# Mutations in a nanobody designed against a DUF930 protein

The target was a DUF930 domain-containing protein from *Paludibacterium paludis*. The site spanned helices, strands and loops, with aromatic side chains set among charged ones.

Target sequence: MQTVLWKSVMTTVLIGITALAHADEPVKLSEAQQKRVDAAIARLKSAEDRATASAWSTAKKAAEILCGPASLRAAKKQDPSVDKVFLGDNSTESLKLVSAGRLEGRGSMRTRKGWRDMTFVCTLNPMSGKTVRVAITPTR

Starting nanobody (VHH): QVQLVESGGGLVQVGGSLRLSCVVSGSIFSSSDIGWYRQAPGKRREMVADIYDDGRIDYAGSVKGRFTISRDNAKKTSYLQMNNVKPEDTGVYYCRLYGFGTYWGQGTQVTVSS

This is the structural model for those sequences.
């Protein structure tokens, strides 16, 4: 009886503490946003590319699929020579989906002089699934 | 997840040749740009060559005419052919992918000896 109680108390305390760890709830995209993401992935030609994009985190999917086109337009307003923008890097902290309405992070843009690093804030409309605006700040 | 694996580094004599390879996995390679960078001891990492998804190529002035960058989209691979190598070409060579993010490989050592 004491051995069972000790074992239960130790297990409950350790498991209970770890099970009650305050992990942030994952930010989810709205239904309209998810529909746009799923459609864009489905249009990729190769099964390998579809599998690659399907395995992206929610933040990565939002960055490349929802924010990408508006990011290119915003970058072109700052520097008309920009013809590509990519968002995120090797670090999992490079993209943060703050809410279904806001994605922040690091990226890069291709200029006439080569690739240039930047930070960005992407404002999204969860109701329509469209991107409202992207603010880009080049880094040195 | 995106991974870049460089290979082909080693010891090469001045005036010799070496071919580096970078195999990319976990990316949509055909719409990506890829480049080679190097870091000599005591120096900052510098661009060596970029090859774009549309076939355009840029070289650093110090390697133009001696190095050739290429890519094989079916194999998701970039090559750097290094000819007529010089002592100043010694360093760690990294590939870098601009493809739905920006990613670095871990590097391969090239040592040019007399």

All structures and changes in binding were predicted by computation, and none was confirmed by measurement. Numbering is sequential along each chain and follows no antibody scheme. Each design was made from, and compared with, the best so far, called the template.

## R56S

For R56S, binding was predicted to hold. In the binder's CDR2, Arg56 had lain near the like charge of target Arg110, whereas serine made no lasting contact. Any repulsion between the arginines was probably small, and the template kept Arg56.

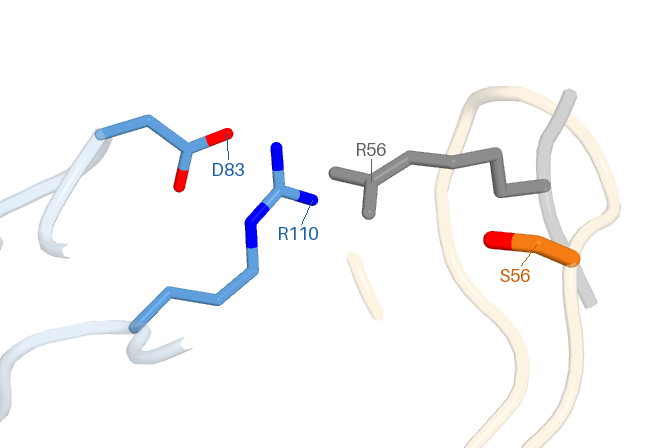
R56S is shown with target Asp83 and Arg110, the old side chain in gray, the new in orange and target residues in blue. Each close-up shows one of several predicted models, with close polar atoms joined by dashes; the text goes by what most predictions agree on, which may be fewer bonds.

## G99D

The predicted outcome of G99D was no change in affinity. At this CDR3 position, glycine and aspartate both only grazed target Phe86. The added carboxylate apparently found no partner, and it was not kept.

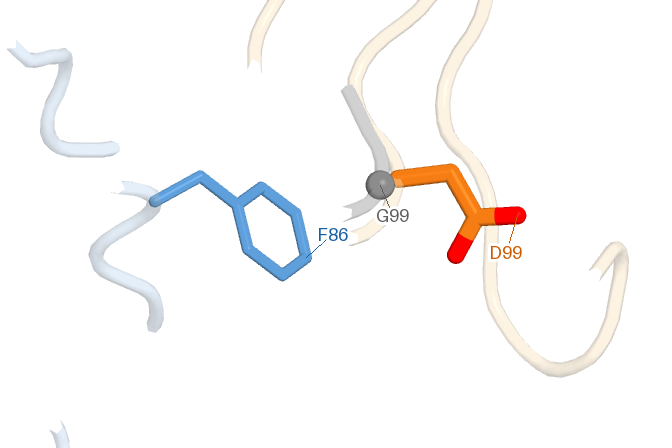
G99D is shown with target Phe86.

## Y98F/G101Y

The CDR3 pair Y98F/G101Y was computed to be neutral for binding. Binder Phe98 lay against target Phe86 and Trp115, as tyrosine had. Tyr101 traded glycine's backbone hydrogen bond to target Glu64 for packing against Trp56, Lys60, Gly88 and Asp89. Binder Ser27 and Thr102 also gained contacts, with target Glu48 and Asp89 respectively. The broader contact brought no net benefit, and the template stood.

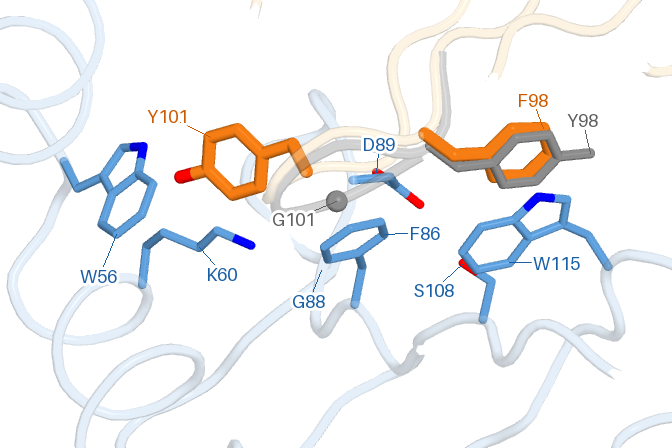
Y98F/G101Y is shown with target Trp56, Lys60, Phe86, Gly88, Asp89, Ser108 and Trp115.

## I28V

The I28V variant was predicted to be a stronger binder than the template. In CDR1, Ile28 had rested against target Asp49, while valine, one carbon smaller, held no steady contact. These contacts did not explain the gain. I28V was carried forward.

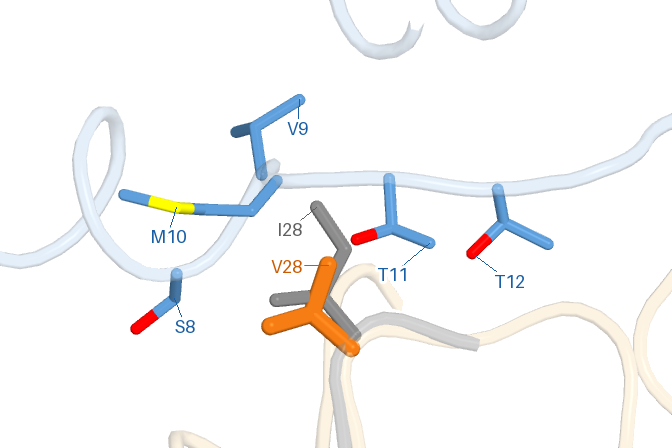
I28V is shown with target Ser8, Val9, Met10, Thr11 and Thr12, the old binder superimposed on the new pose.

## Y98L

With Y98L, binding was expected to fall sharply. Binder Tyr98 had packed against target Phe86 and Trp115, but the leucine variant could not be placed reliably on the target. Leucine is hydrophobic yet lacks a flat ring, which these aromatic neighbours may require. The mutation was dropped.

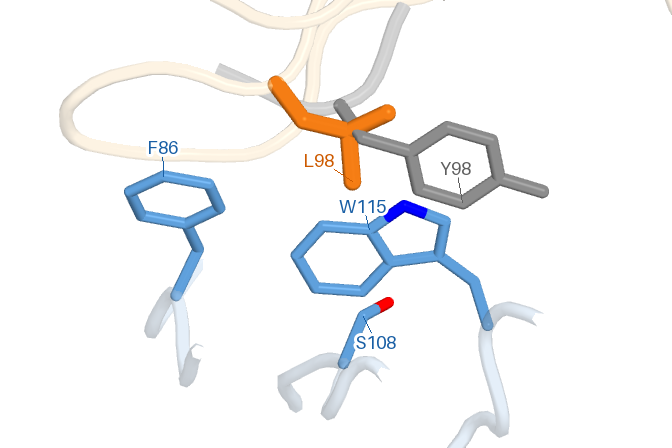
Y98L is shown with target Phe86, Ser108 and Trp115.

## V28L/Y98I

For V28L/Y98I, the prediction was a large loss of affinity. Binder Val28 had no stable contact to lose, whereas Tyr98 had lain against target Phe86 and Trp115. The new complex was too uncertain for contacts to be assigned. As with Y98L, loss of the ring was a plausible cause, although a contribution from V28L could not be excluded. Neither mutation was kept.

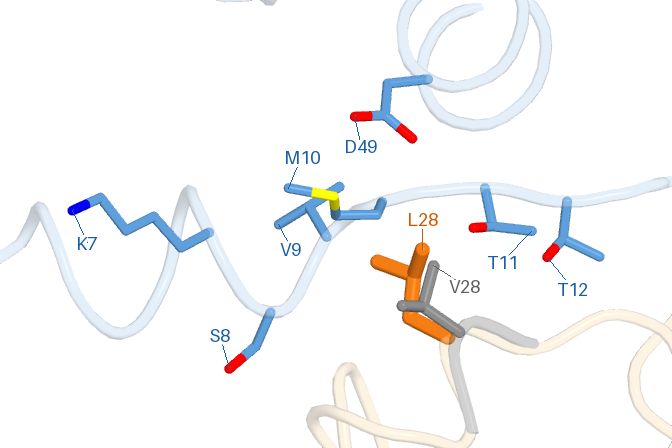
V28L is shown with target Lys7, Ser8, Val9, Met10, Thr11, Thr12 and Asp49, the variant superimposed on the earlier design's pose.

## D53N

D53N was modelled as neutral for binding. In CDR2, Asp53 had formed salt bridges with target Lys84 and Arg110. The uncharged asparagine only brushed Arg110, while binder Tyr52 gained packing against that residue. This may have offset the loss, or the salt bridges may have been worth little in competition with water. The template kept Asp53.

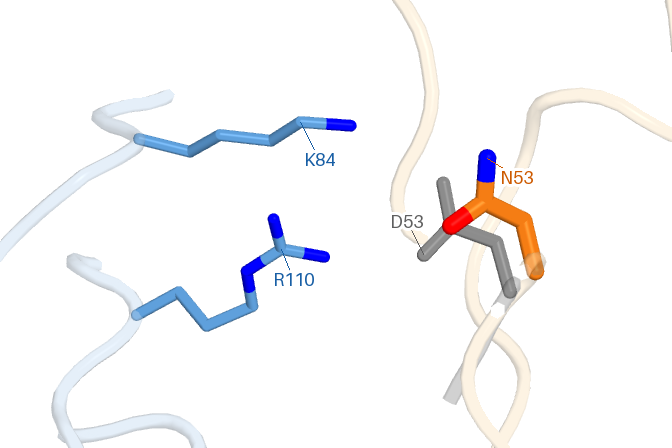
D53N is shown with target Lys84 and Arg110.

## G99S/T102W

The G99S/T102W variant was predicted to bind more weakly than the template. In CDR3, Ser99 scarcely reached target Phe86, like the glycine before it. Binder Thr102 had hydrogen-bonded to the backbone of target Gly88, whereas tryptophan instead spread across Phe86, Gly88, Asp89, Arg106, Gly107 and Ser108. Binder Arg96 also lost a hydrogen bond to target Ser108. Bulk may have been a poor substitute for these bonds, but neither mutation was tested alone. Both were discarded.

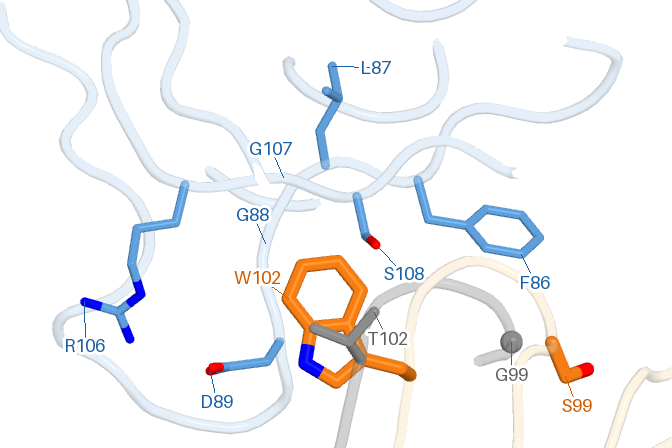
G99S/T102W is shown with target Phe86, Leu87, Gly88, Asp89, Arg106, Gly107 and Ser108.

## G99Y

For G99Y, binding was expected to rise greatly. Where binder Gly99 had only skimmed target Phe86, tyrosine packed against target Asp49 and hydrogen-bonded to it. Elsewhere, binder Tyr52 gained packing against target Arg110, and binder Arg96 lost its hydrogen bond to target Ser108. A long side chain tipped with a hydrogen-bond donor probably reached a carboxylate that aspartate and serine could not. This design became the template.

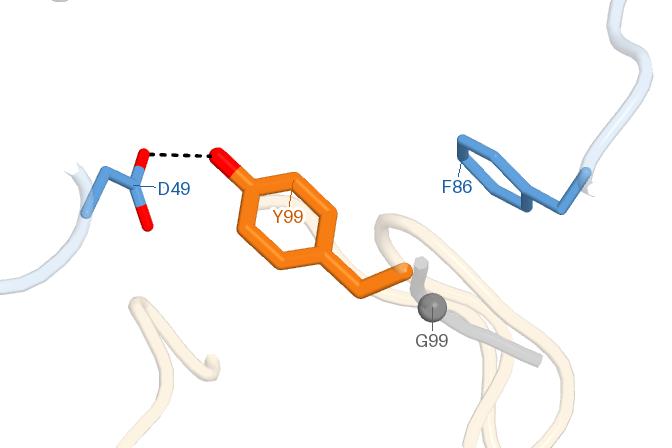
G99Y is shown with target Asp49 and Phe86.

## D50M/Y98F

The predicted outcome of D50M/Y98F was a gain of affinity. In CDR2, Asp50 had hardly met target Trp115, whereas methionine packed against it. Binder Phe98 preserved the contacts with target Phe86 and Trp115, and binder Ser27 lost a backbone hydrogen bond to target Glu48. A flexible, nonpolar side chain plausibly suited the indole better than a carboxylate did, but no design isolated either mutation. Both were carried forward.

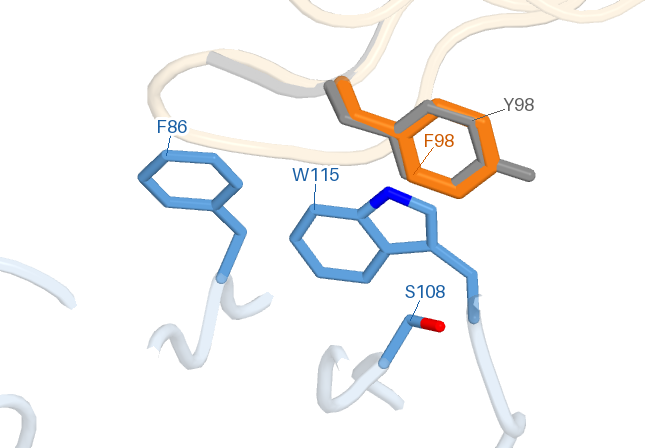
Y98F is shown with target Phe86, Ser108 and Trp115.

## G101K

G101K was computed to destabilize binding. Binder Gly101's backbone hydrogen bond to target Glu64 gave way to lysine packing against Lys60, Gly88 and Asp89. Binder Val28, Phe100 and Thr102 gained contacts, but the salt bridge from framework Lys76 to target Glu48 was lost, as was some packing by binder Tyr99 and Tyr103. Tyr101 had given up the same hydrogen bond in a neutral design, so positive charge beside target Lys60 may have been the difficulty. Glycine was retained.

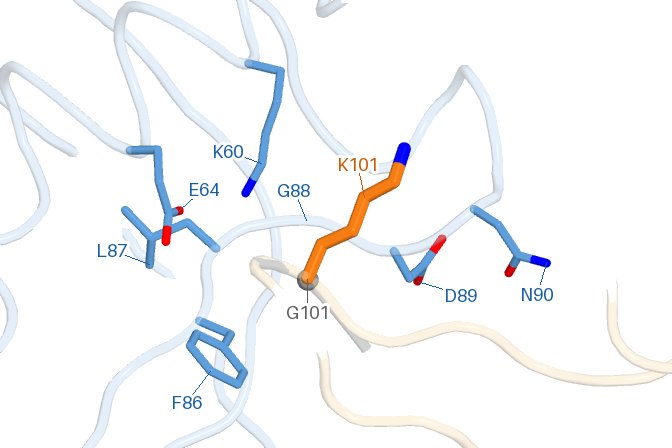
G101K is shown with target Lys60, Glu64, Phe86, Leu87, Gly88, Asp89 and Asn90.

## Y52D

The Y52D variant was modelled as a weaker binder than the template. In CDR2, Tyr52 had lain against target Arg110, which aspartate only just reached. Binder Asp33 gained a salt bridge to target Lys84, evidently too little to compensate. A ring can pack along arginine's flat guanidinium group, and here that seemed to matter more than an opposite charge. Tyr52 stayed.

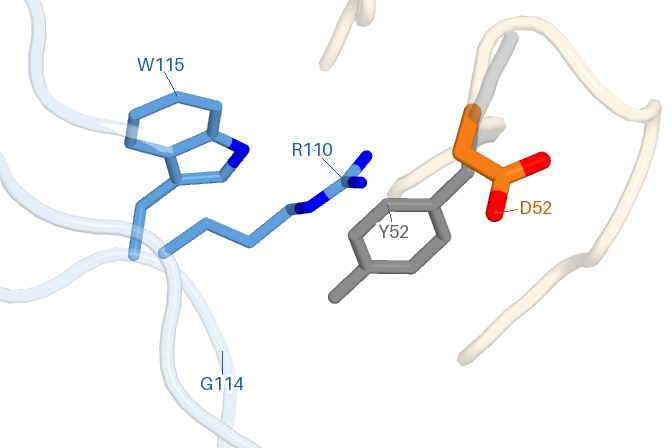
Y52D is shown with target Arg110, Gly114 and Trp115.

## V28F

With V28F, binding was predicted to fall. In this template, binder Val28 packed against target Glu48 and Asp49. Phenylalanine met Asp49 and Thr52 instead, and binder Tyr99 lost its packing against Asp49. The larger side chain may have crowded that tyrosine, and the template kept valine.

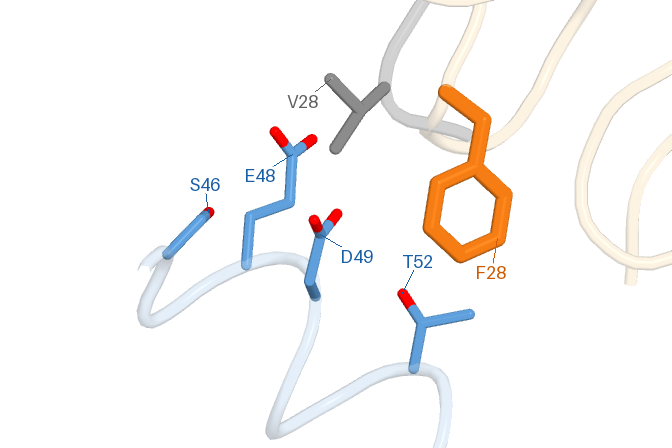
V28F is shown with target Ser46, Glu48, Asp49 and Thr52.

## F100L

For F100L, the prediction was unchanged affinity. In CDR3, Phe100 had packed against target Trp56 and Glu64, with a backbone hydrogen bond to Lys60. Leucine kept all but the Glu64 contact, suggesting that the ring was dispensable. The template was unchanged.

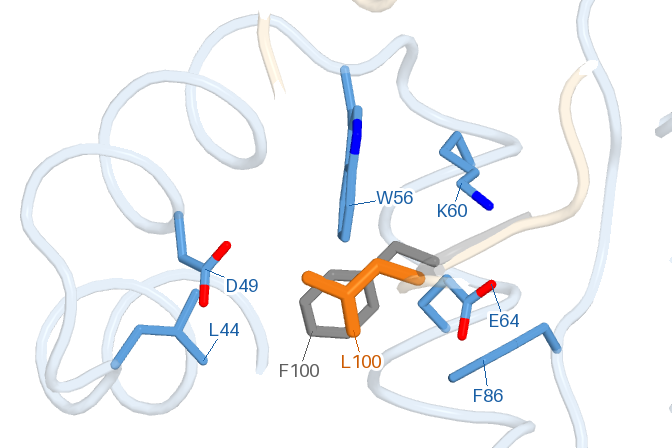
F100L is shown with target Leu44, Asp49, Trp56, Lys60, Glu64 and Phe86.

## F100K

F100K was computed to be neutral for binding. Binder Lys100 likewise gave up target Glu64 but kept the Trp56 packing and the backbone bond to Lys60. Its methylene chain probably supplied enough nonpolar surface. Phe100 was retained.

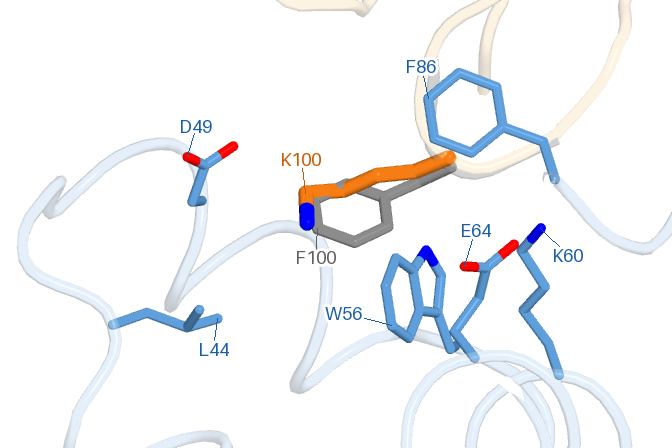
F100K is shown with target Leu44, Asp49, Trp56, Lys60, Glu64 and Phe86.

## I28V/D50M/Y98F/G99Y

The best design overall carried I28V/D50M/Y98F/G99Y. It was predicted to bind far better than the starting nanobody, and its interface was modelled with confidence.

Final sequence: QVQLVESGGGLVQVGGSLRLSCVVSGSVFSSSDIGWYRQAPGKRREMVAMIYDDGRIDYAGSVKGRFTISRDNAKKTSYLQMNNVKPEDTGVYYCRLFYFGTYWGQGTQVTVSS

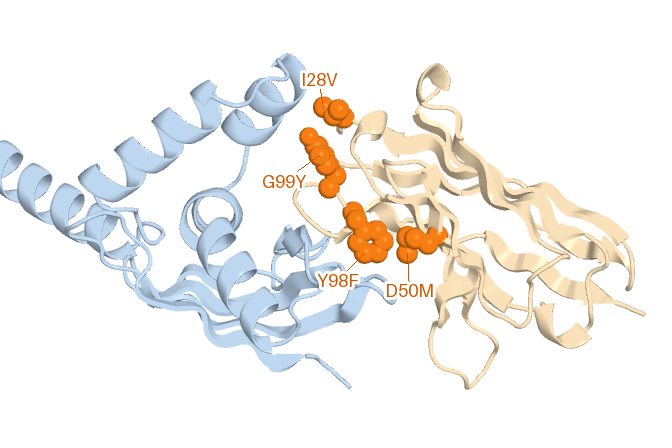
The final complex is shown with the target in pale blue, the binder in pale orange and side chains that differ from the start as orange spheres.

The predictions favored a binder with an aromatic ring at position 98 against target Phe86 and Trp115, tyrosine at 99 reaching target Asp49, and tyrosine at 52 against target Arg110. They preferred valine to isoleucine or phenylalanine at 28, and favored methionine at 50, beside target Trp115, at least when paired with Phe98. Position 100 accepted varied side chains able to pack against target Trp56.

Backbone hydrogen bonds from binder residues 100, 101, 102 and 104 also ran through the interface. The salt bridges of binder Asp33, Lys76 and Arg96 were never tested directly, while those of Asp53 appeared dispensable. The predictions disfavored branched aliphatic residues at 98 most strongly, and also argued against Asp52, Phe28, Lys101 and the Ser99/Trp102 pair in the binder.